Editing a minibinder against Hfq

The target is the RNA-binding protein Hfq from Baumannia cicadellinicola subsp. Homalodisca coagulata.

Target sequence: MAQGQSLQDIFLNVLRRERIQVSIYLFNGIKLQGHIESFDQFVIVLKNTISQMVYKHAVSTIVPSKFVSHYANNSSNYSNHSGDRN

Starting binder sequence: SNEFPPSPAAEALIREIVGLRRQLREARRRGDEEEIRRTRRELRRAVRRYYEENGPGRELYLFDPQ

Structure prediction before any mutation:
């Protein structure tokens, strides 16, 4: 049934795989810090001192501690336009 | 930098962006098309300023809530 990964999933998977430290800013103003341990279609599990589940719907902005540009290069699987990056 | 978190100036811009995104979500819920358009414009300006001040190496990912 799945046709391919979304750009968001590709981005999250690079952060998880490379263990990149991130700040996650929620819409309610809360800032969380850690690295992504796992995720699925509804939640992100963020690890620091503890593991906590963060609902994707609550997330406004993610700021990685390192440059993550090569996820954009991997997203051009579709024939036109996979999205703008850079 | 290898130090985390961002500088005070970068943090202030990130907080502004988060606030504008909250504002946009609320405007969408109300169906206020004029506020949606205005807020999207302000958001683009804030993101542009962020990159002008912090460079392309400090990416800012606007997460899609849907």
């Amino acid at each position: 049934m799945a046709q391919g990964q979304s750009l968001q999933d590709i981005f999250l998977n690079v952060l998880r795989r490379e263990r990149i430290q991130v700040s996650i800013y929620l819409f309610n103003g809360i800032k969380l810090q850690g690295h992504i341990e796992s995720f699925d279609q509804f939640v992100i599990v963020l690890k620091n001192t503890i593991s906590q589940m963060v609902y994707k719907h609550a997330v406004s902005t993610i700021v990685p501690s390192k440059f993550v540009s090569h996820y954009a290069n991997n997203s051009s699987n579709y024939s036109n336009h996979s999205g703008d990056r850079n | 930098s290898n130090e985390f978190p961002p500088s005070p100036a970068a943090e202030a811009l990130i907080r502004e962006i988060v606030g504008l995104r909250r504002q946009l979500r609320e405007a969408r819920r109300r169906g206020d098309e004029e506020e949606i358009r205005r807020t999207r414009r302000e958001l683009r300006r804030a993101v542009r300023r962020y990159y002008e001040e912090n460079g392309p190496g400090r990416e800012l990912y606007l997460f899609d809530p849907q």

Every structure here is modelled, and every verdict on binding is a prediction drawn from those models, not a measurement.

Candidate 1. Gly57Val, in the binder's C-terminal loop, ranks level with the starting design, which remains the incumbent. Glycine only grazes target Lys66 and Phe67, and valine does no more despite its added bulk. Contacts appear elsewhere, including a hydrogen bond from binder Arg25 to target His57, but bring no net gain.

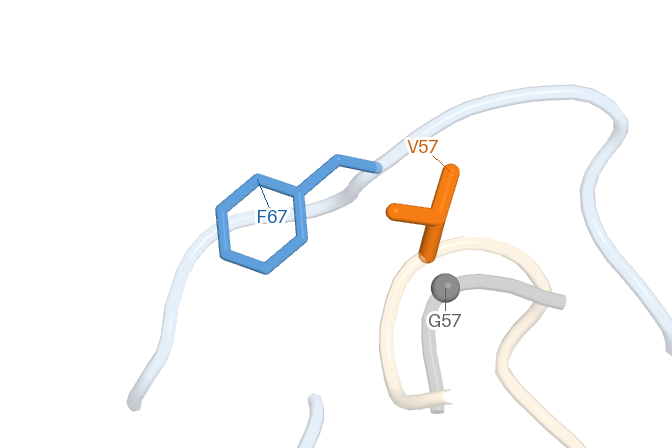
Gly57Val beside target Phe67, with the old side chain in gray, the new one in orange and the target in blue. Here and below, any dashes link polar atoms that lie close in one sampled model; the text follows the consensus of the predictions, so the two can differ.

Candidate 2. Phe4Ile, in the N-terminal loop, is predicted to be tolerated, without displacing the incumbent. Phenylalanine lies against target Gln21, Val22, Ser23, Gln33 and Ser65, whereas isoleucine just brushes Ser65. Either the ring contributes little, or new hydrogen bonds, such as binder Glu3 to target Gln21, compensate.

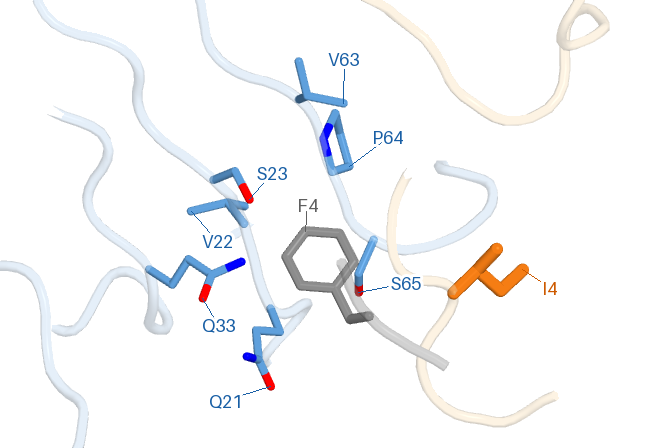
Phe4Ile with target Gln21, Val22, Ser23, Gln33 and Ser65.

Candidate 3. Ile17Lys, in the first helix, is predicted to impair binding severely. Isoleucine scarcely reaches target Thr61, and lysine finds no lasting partner. Other binder residues let go: Val18 of target Tyr25, Leu60 of target Thr61, and Arg22 of its hydrogen bond to the target Phe27 backbone. The isoleucine may brace the binding surface in a way that a flexible, charged side chain cannot.

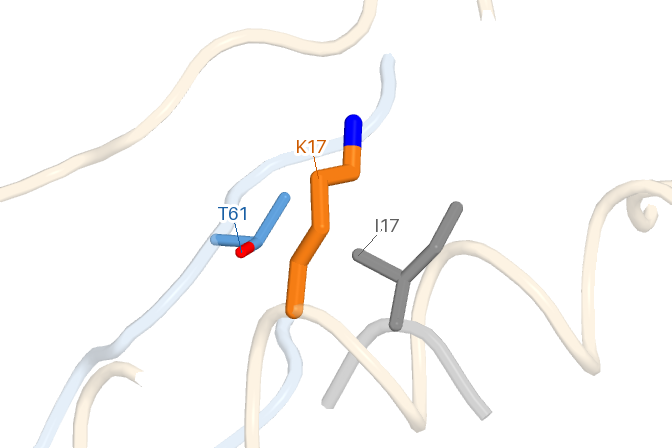
Ile17Lys near target Thr61.

Candidate 4. Pro5Phe, in the N-terminal loop, leaves the ranking about the same and is not kept. Proline skims target Lys31 and Gln33, while the new ring rests on target Val63 and Ser65. Neighbouring binder Phe4 gives up much of its packing, so the loop seems to trade one set of contacts for another.

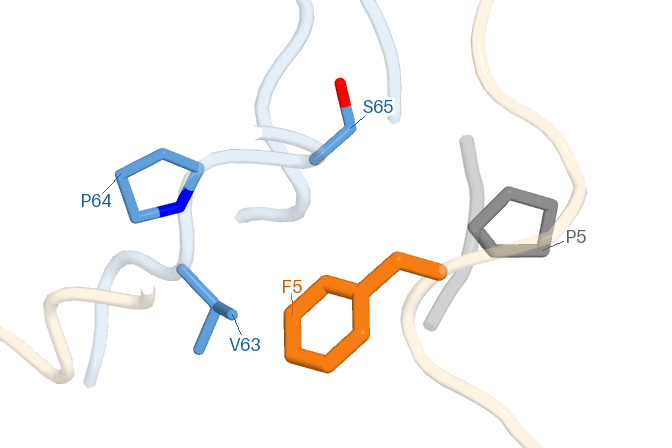
Pro5Phe with target Val63, Pro64 and Ser65, the old binder overlaid on the new pose.

Candidate 5. With Ile14Trp in the first helix, the design is expected to be a much weaker binder. Isoleucine sits against target Tyr25. The tryptophan variant cannot be placed reliably, so its contacts are unknown, though the large indole plausibly overfills the space.

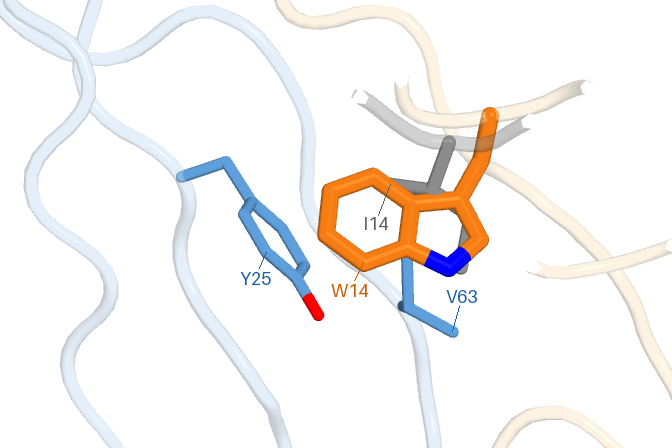
Ile14Trp with target Tyr25 and Val63.

Candidate 6. Pro56Lys, Gly57Tyr, Leu60Trp and Asp64Tyr, all in the C-terminal loop, together rank lower. Lysine has no stable partner, while the tyrosines reach target Phe67 and Asp84, respectively. Tryptophan leaves the leucine's contact, target Thr61, for a patch including target Leu7, Phe11 and Tyr71. The binder shifts, separating its Arg22 from target Phe27 and its Tyr61 from target Phe11. The new contacts apparently fail to repay those lost, but no single edit can be blamed.

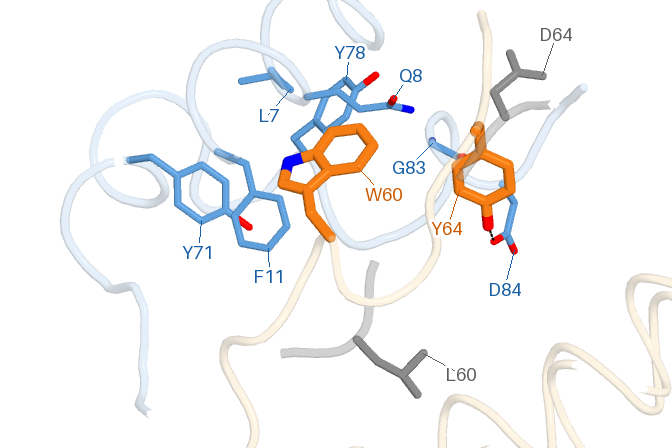
Leu60Trp and Asp64Tyr with target Gln8, Phe11, Tyr71, Tyr78 and Asp84, the old binder overlaid on the new pose.

Candidate 7. Phe4Leu is expected neither to help nor to hurt, and the incumbent stands. The ring's broad packing gives way to a backbone hydrogen bond with target Ser65. As with isoleucine, the result suggests that this loop position does not need an aromatic residue.

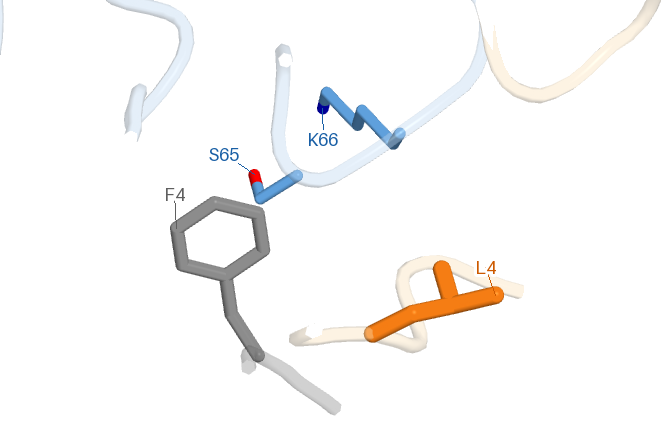
Phe4Leu with target Ser65 and Lys66, the old binder overlaid on the new pose.

Candidate 8. Leu60Tyr, in the C-terminal loop, is predicted to be damaging. Tyrosine abandons target Thr61 to pack and hydrogen-bond with target Ser75 and Tyr78, and binder Arg22 again parts from target Phe27. This echoes the candidate carrying tryptophan here, suggesting that a large ring pulls the loop away from a better fit.

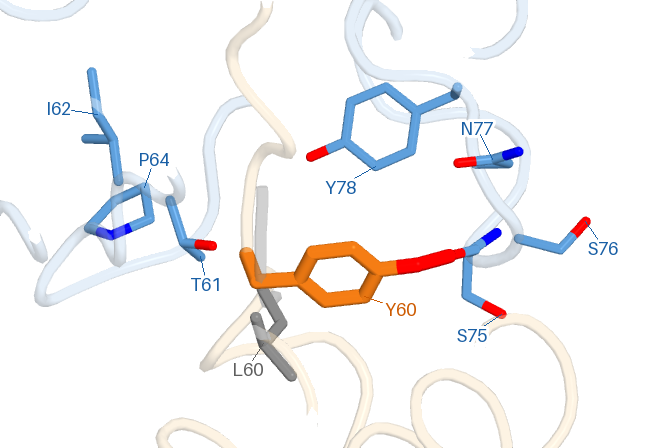
Leu60Tyr with target Thr61, Ser75 and Tyr78.

Candidate 9. Leu60Ile is predicted to improve binding, and this candidate becomes the incumbent. Isoleucine retains the contact with target Thr61 and adds target Val63. These two side chains project from the same face of a strand, and a compact residue branched close to its backbone seems well shaped to span them.

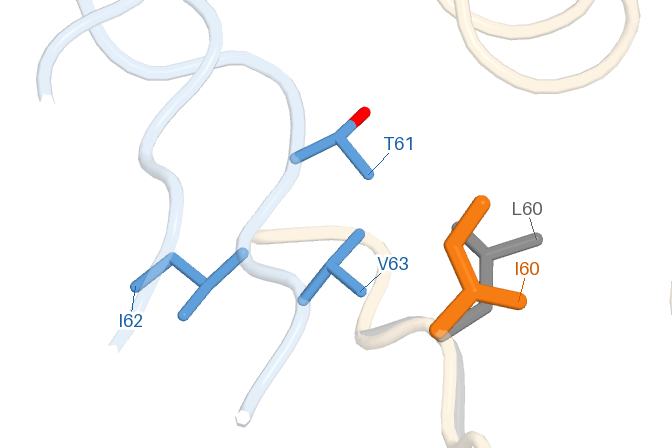
Leu60Ile with target Thr61, Ile62 and Val63.

Candidate 10. Arg21Tyr, in the first helix, ranks alongside the incumbent and is not adopted. Arginine's hydrogen bonding to target Ser60 is replaced by packing against target Phe27, Ser60 and Arg85, while binder Ile14 loses touch with target Val63. The exchange appears to come out roughly even.

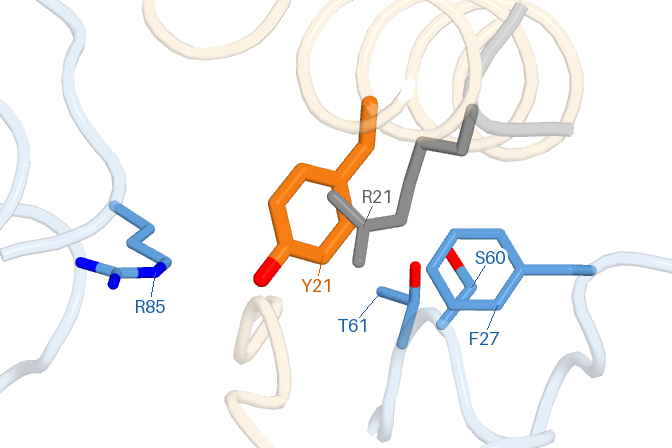
Arg21Tyr with target Phe27, Ser60, Thr61 and Arg85.

Candidate 11. Arg15Leu in the first helix, combined with Leu62Thr, Phe63Ile and Pro65Tyr in the C-terminal loop, is expected to hurt. Binder position 15 keeps target Tyr25 but loses its hydrogen bond to the target Gly29 backbone. Binder Ile63 preserves the backbone pairing with target Ser60, yet no longer reaches target Leu12, Lys56 or Ile62 as the ring did. The other two positions keep their partners. An underfilled pocket and the missing hydrogen bond are both plausible causes, and this candidate cannot separate them.

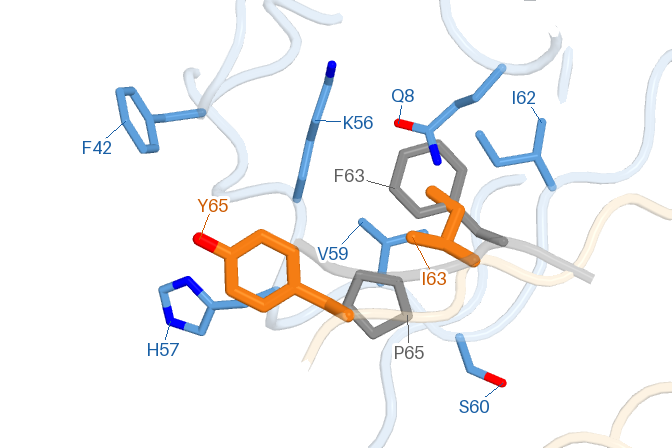
Phe63Ile and Pro65Tyr with target Gln8, Lys56, His57, Val59, Ser60 and Ile62.

Candidate 12. Ile17Leu, in the first helix, ranks lower. The faint contact with target Thr61 disappears, binder Ile60 also leaves that threonine, and binder Arg22 loses its hydrogen bond to target Phe27. Leucine is uncharged yet repeats part of the lysine pattern, so isoleucine's shape probably matters as well as its hydrophobicity.

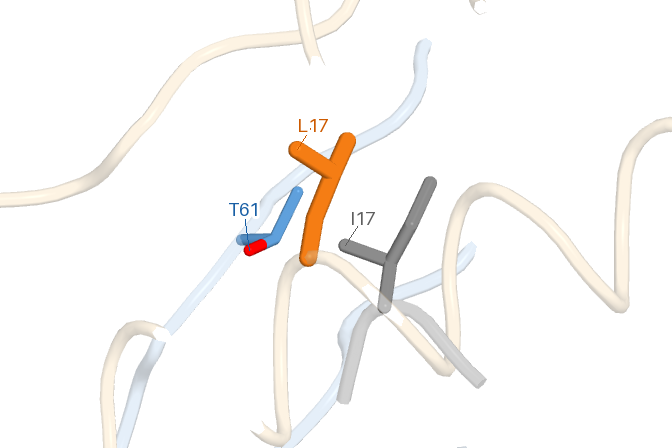
Ile17Leu near target Thr61.

Candidate 13. The helix edit Arg21Ser and the loop edits Gly57Glu, Tyr61Thr and Pro65Leu together rank far lower. Serine meets target Phe27 and glutamate meets target Phe67, while leucine loses the proline's contact with target His57. Threonine keeps target Phe11 and the backbone bond to target Ile62, but forfeits the tyrosine's packing against target Gln8, Ile62 and Tyr71. Removing that ring is a likely cause, though it is not tested alone.

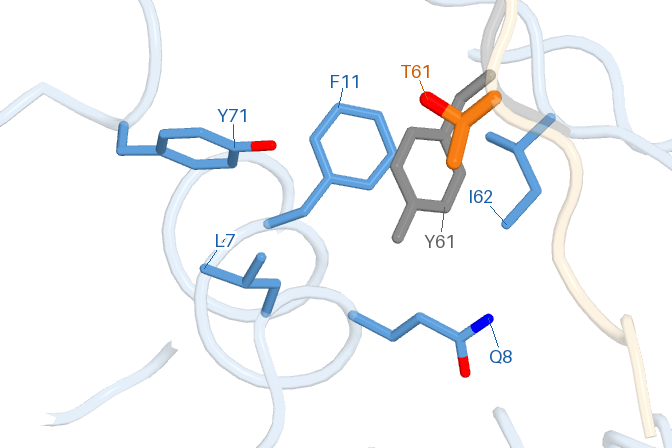
Tyr61Thr with target Leu7, Gln8, Phe11, Ile62 and Tyr71.

Candidate 14. Glu59Met, in the C-terminal loop, is expected to give a stronger binder and is carried forward. Glutamate leans on target Phe67 and hydrogen-bonds to the target Val68 backbone. Methionine instead settles among target Phe11, Pro64 and Val68, and binder Phe63 gains target Ile44. A flexible, uncharged side chain probably suits this nonpolar patch better than a carboxylate, which is costly to remove from water.

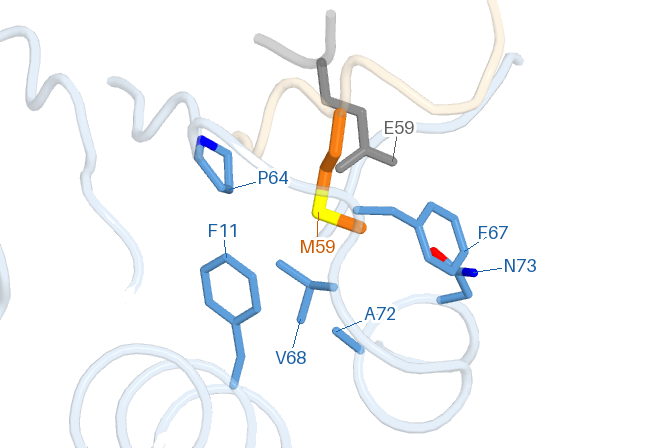
Glu59Met with target Phe11, Pro64, Phe67 and Val68.

Candidate 15. Pro6Ile, Arg21Leu, Gly57Glu and Met59Gln, spread over both terminal loops and the first helix, are predicted to be slightly advantageous, and all enter the incumbent. Isoleucine engages target Val63, where proline only skimmed target Ser23 and Tyr25, and glutamate firms up the contact with target Phe67. Leucine gives up the hydrogen bond to target Ser60. Glutamine lies against target Phe67 and Val68, restoring the bond to the latter's backbone without a charge. The small gain belongs to the group as a whole.

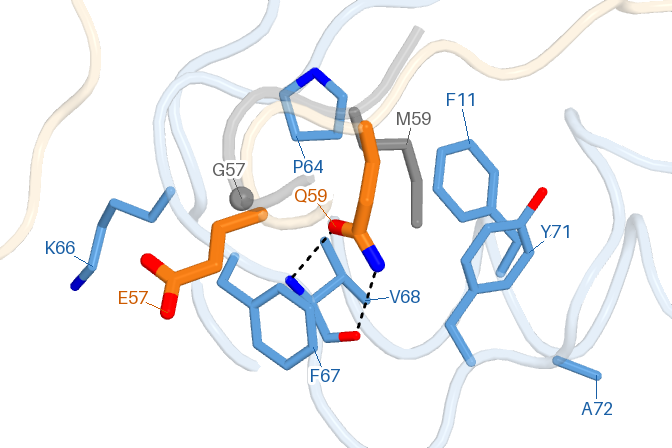
Met59Gln and Gly57Glu with target Phe11, Pro64, Lys66, Phe67 and Val68.

Candidate 16. Tyr61Phe, in the C-terminal loop, is predicted to be tolerated but offers no gain, so tyrosine stays. Phenylalanine holds target Phe11 and the backbone bond to target Ile62, while its other packing moves to target Pro64 and His70. The pose shifts, and binder Glu11 and Arg22 lose their hydrogen bonds to target Tyr25 and Phe27. The hydroxyl seems dispensable when the ring remains.

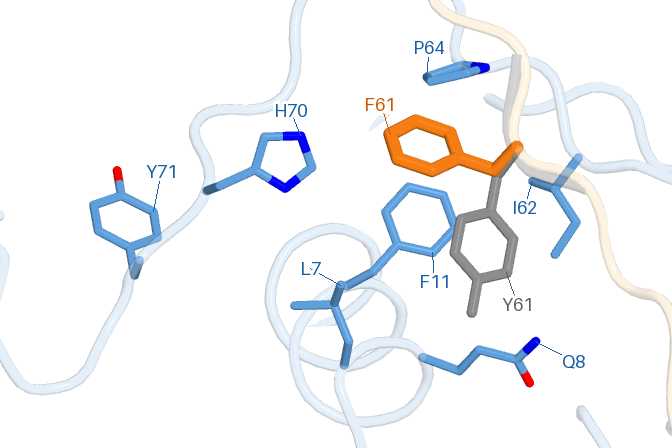
Tyr61Phe with target Phe11, Ile62, Pro64 and His70, the old binder overlaid on the new pose.

Candidate 17. Asp64Gly, near the binder's C-terminus, ranks about the same and is set aside. Aspartate makes only glancing contact with target Gln8, and glycine has no persistent contact, so there is apparently little to lose. New hydrogen bonds from binder Ser1 and Asn2 to target Gln21 bring no evident benefit.

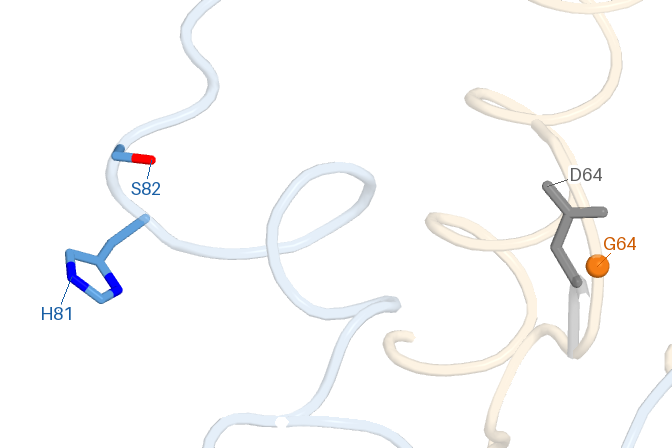
Asp64Gly with target His81 and Ser82.

The best design overall is candidate 15, which differs from the start by Pro6Ile, Arg21Leu, Gly57Glu, Glu59Gln and Leu60Ile. It ranks far higher than the starting design, and its interface is modelled with confidence.

Final binder sequence: SNEFPISPAAEALIREIVGLLRQLREARRRGDEEEIRRTRRELRRAVRRYYEENGPERQIYLFDPQ

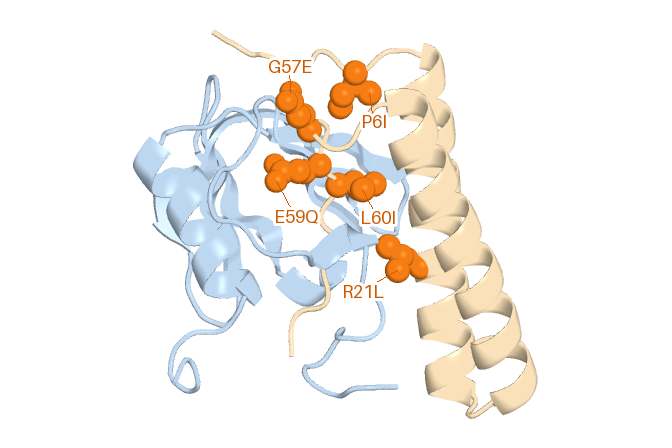
The whole final complex, with the target in pale blue, the binder in pale orange and side chains that differ from the start as orange spheres.

The predictions favor a binder whose C-terminal loop pairs with the target backbone at Ser60 and Ile62, using binder positions 63 and 61. Both appear to want aromatic side chains: tyrosine or phenylalanine at 61 against target Phe11, and phenylalanine at 63 reaching target Leu12 and Ile44. The evidence against smaller residues there comes only from combined edits. The clearest individual gains are isoleucine at binder position 60, spanning target Thr61 and Val63, and methionine at binder position 59, beside target Val68. Glutamine, also uncharged, fills the latter position in the best combination.

On the binder's first helix, the predictions favor keeping Ile14 against target Tyr25 and Ile17 as a likely support. Binder Val18 adds packing on that tyrosine, while binder Glu11, Arg15 and Arg22 make polar contacts with target Lys31 and the backbones of target Gly29 and Phe27, respectively. Binder positions 4, 5, 21, 57 and 64 look more permissive. The changes to avoid are tryptophan at binder position 14, lysine or even leucine at 17, large rings at 60, and probably the loss of a ring at 61 or 63.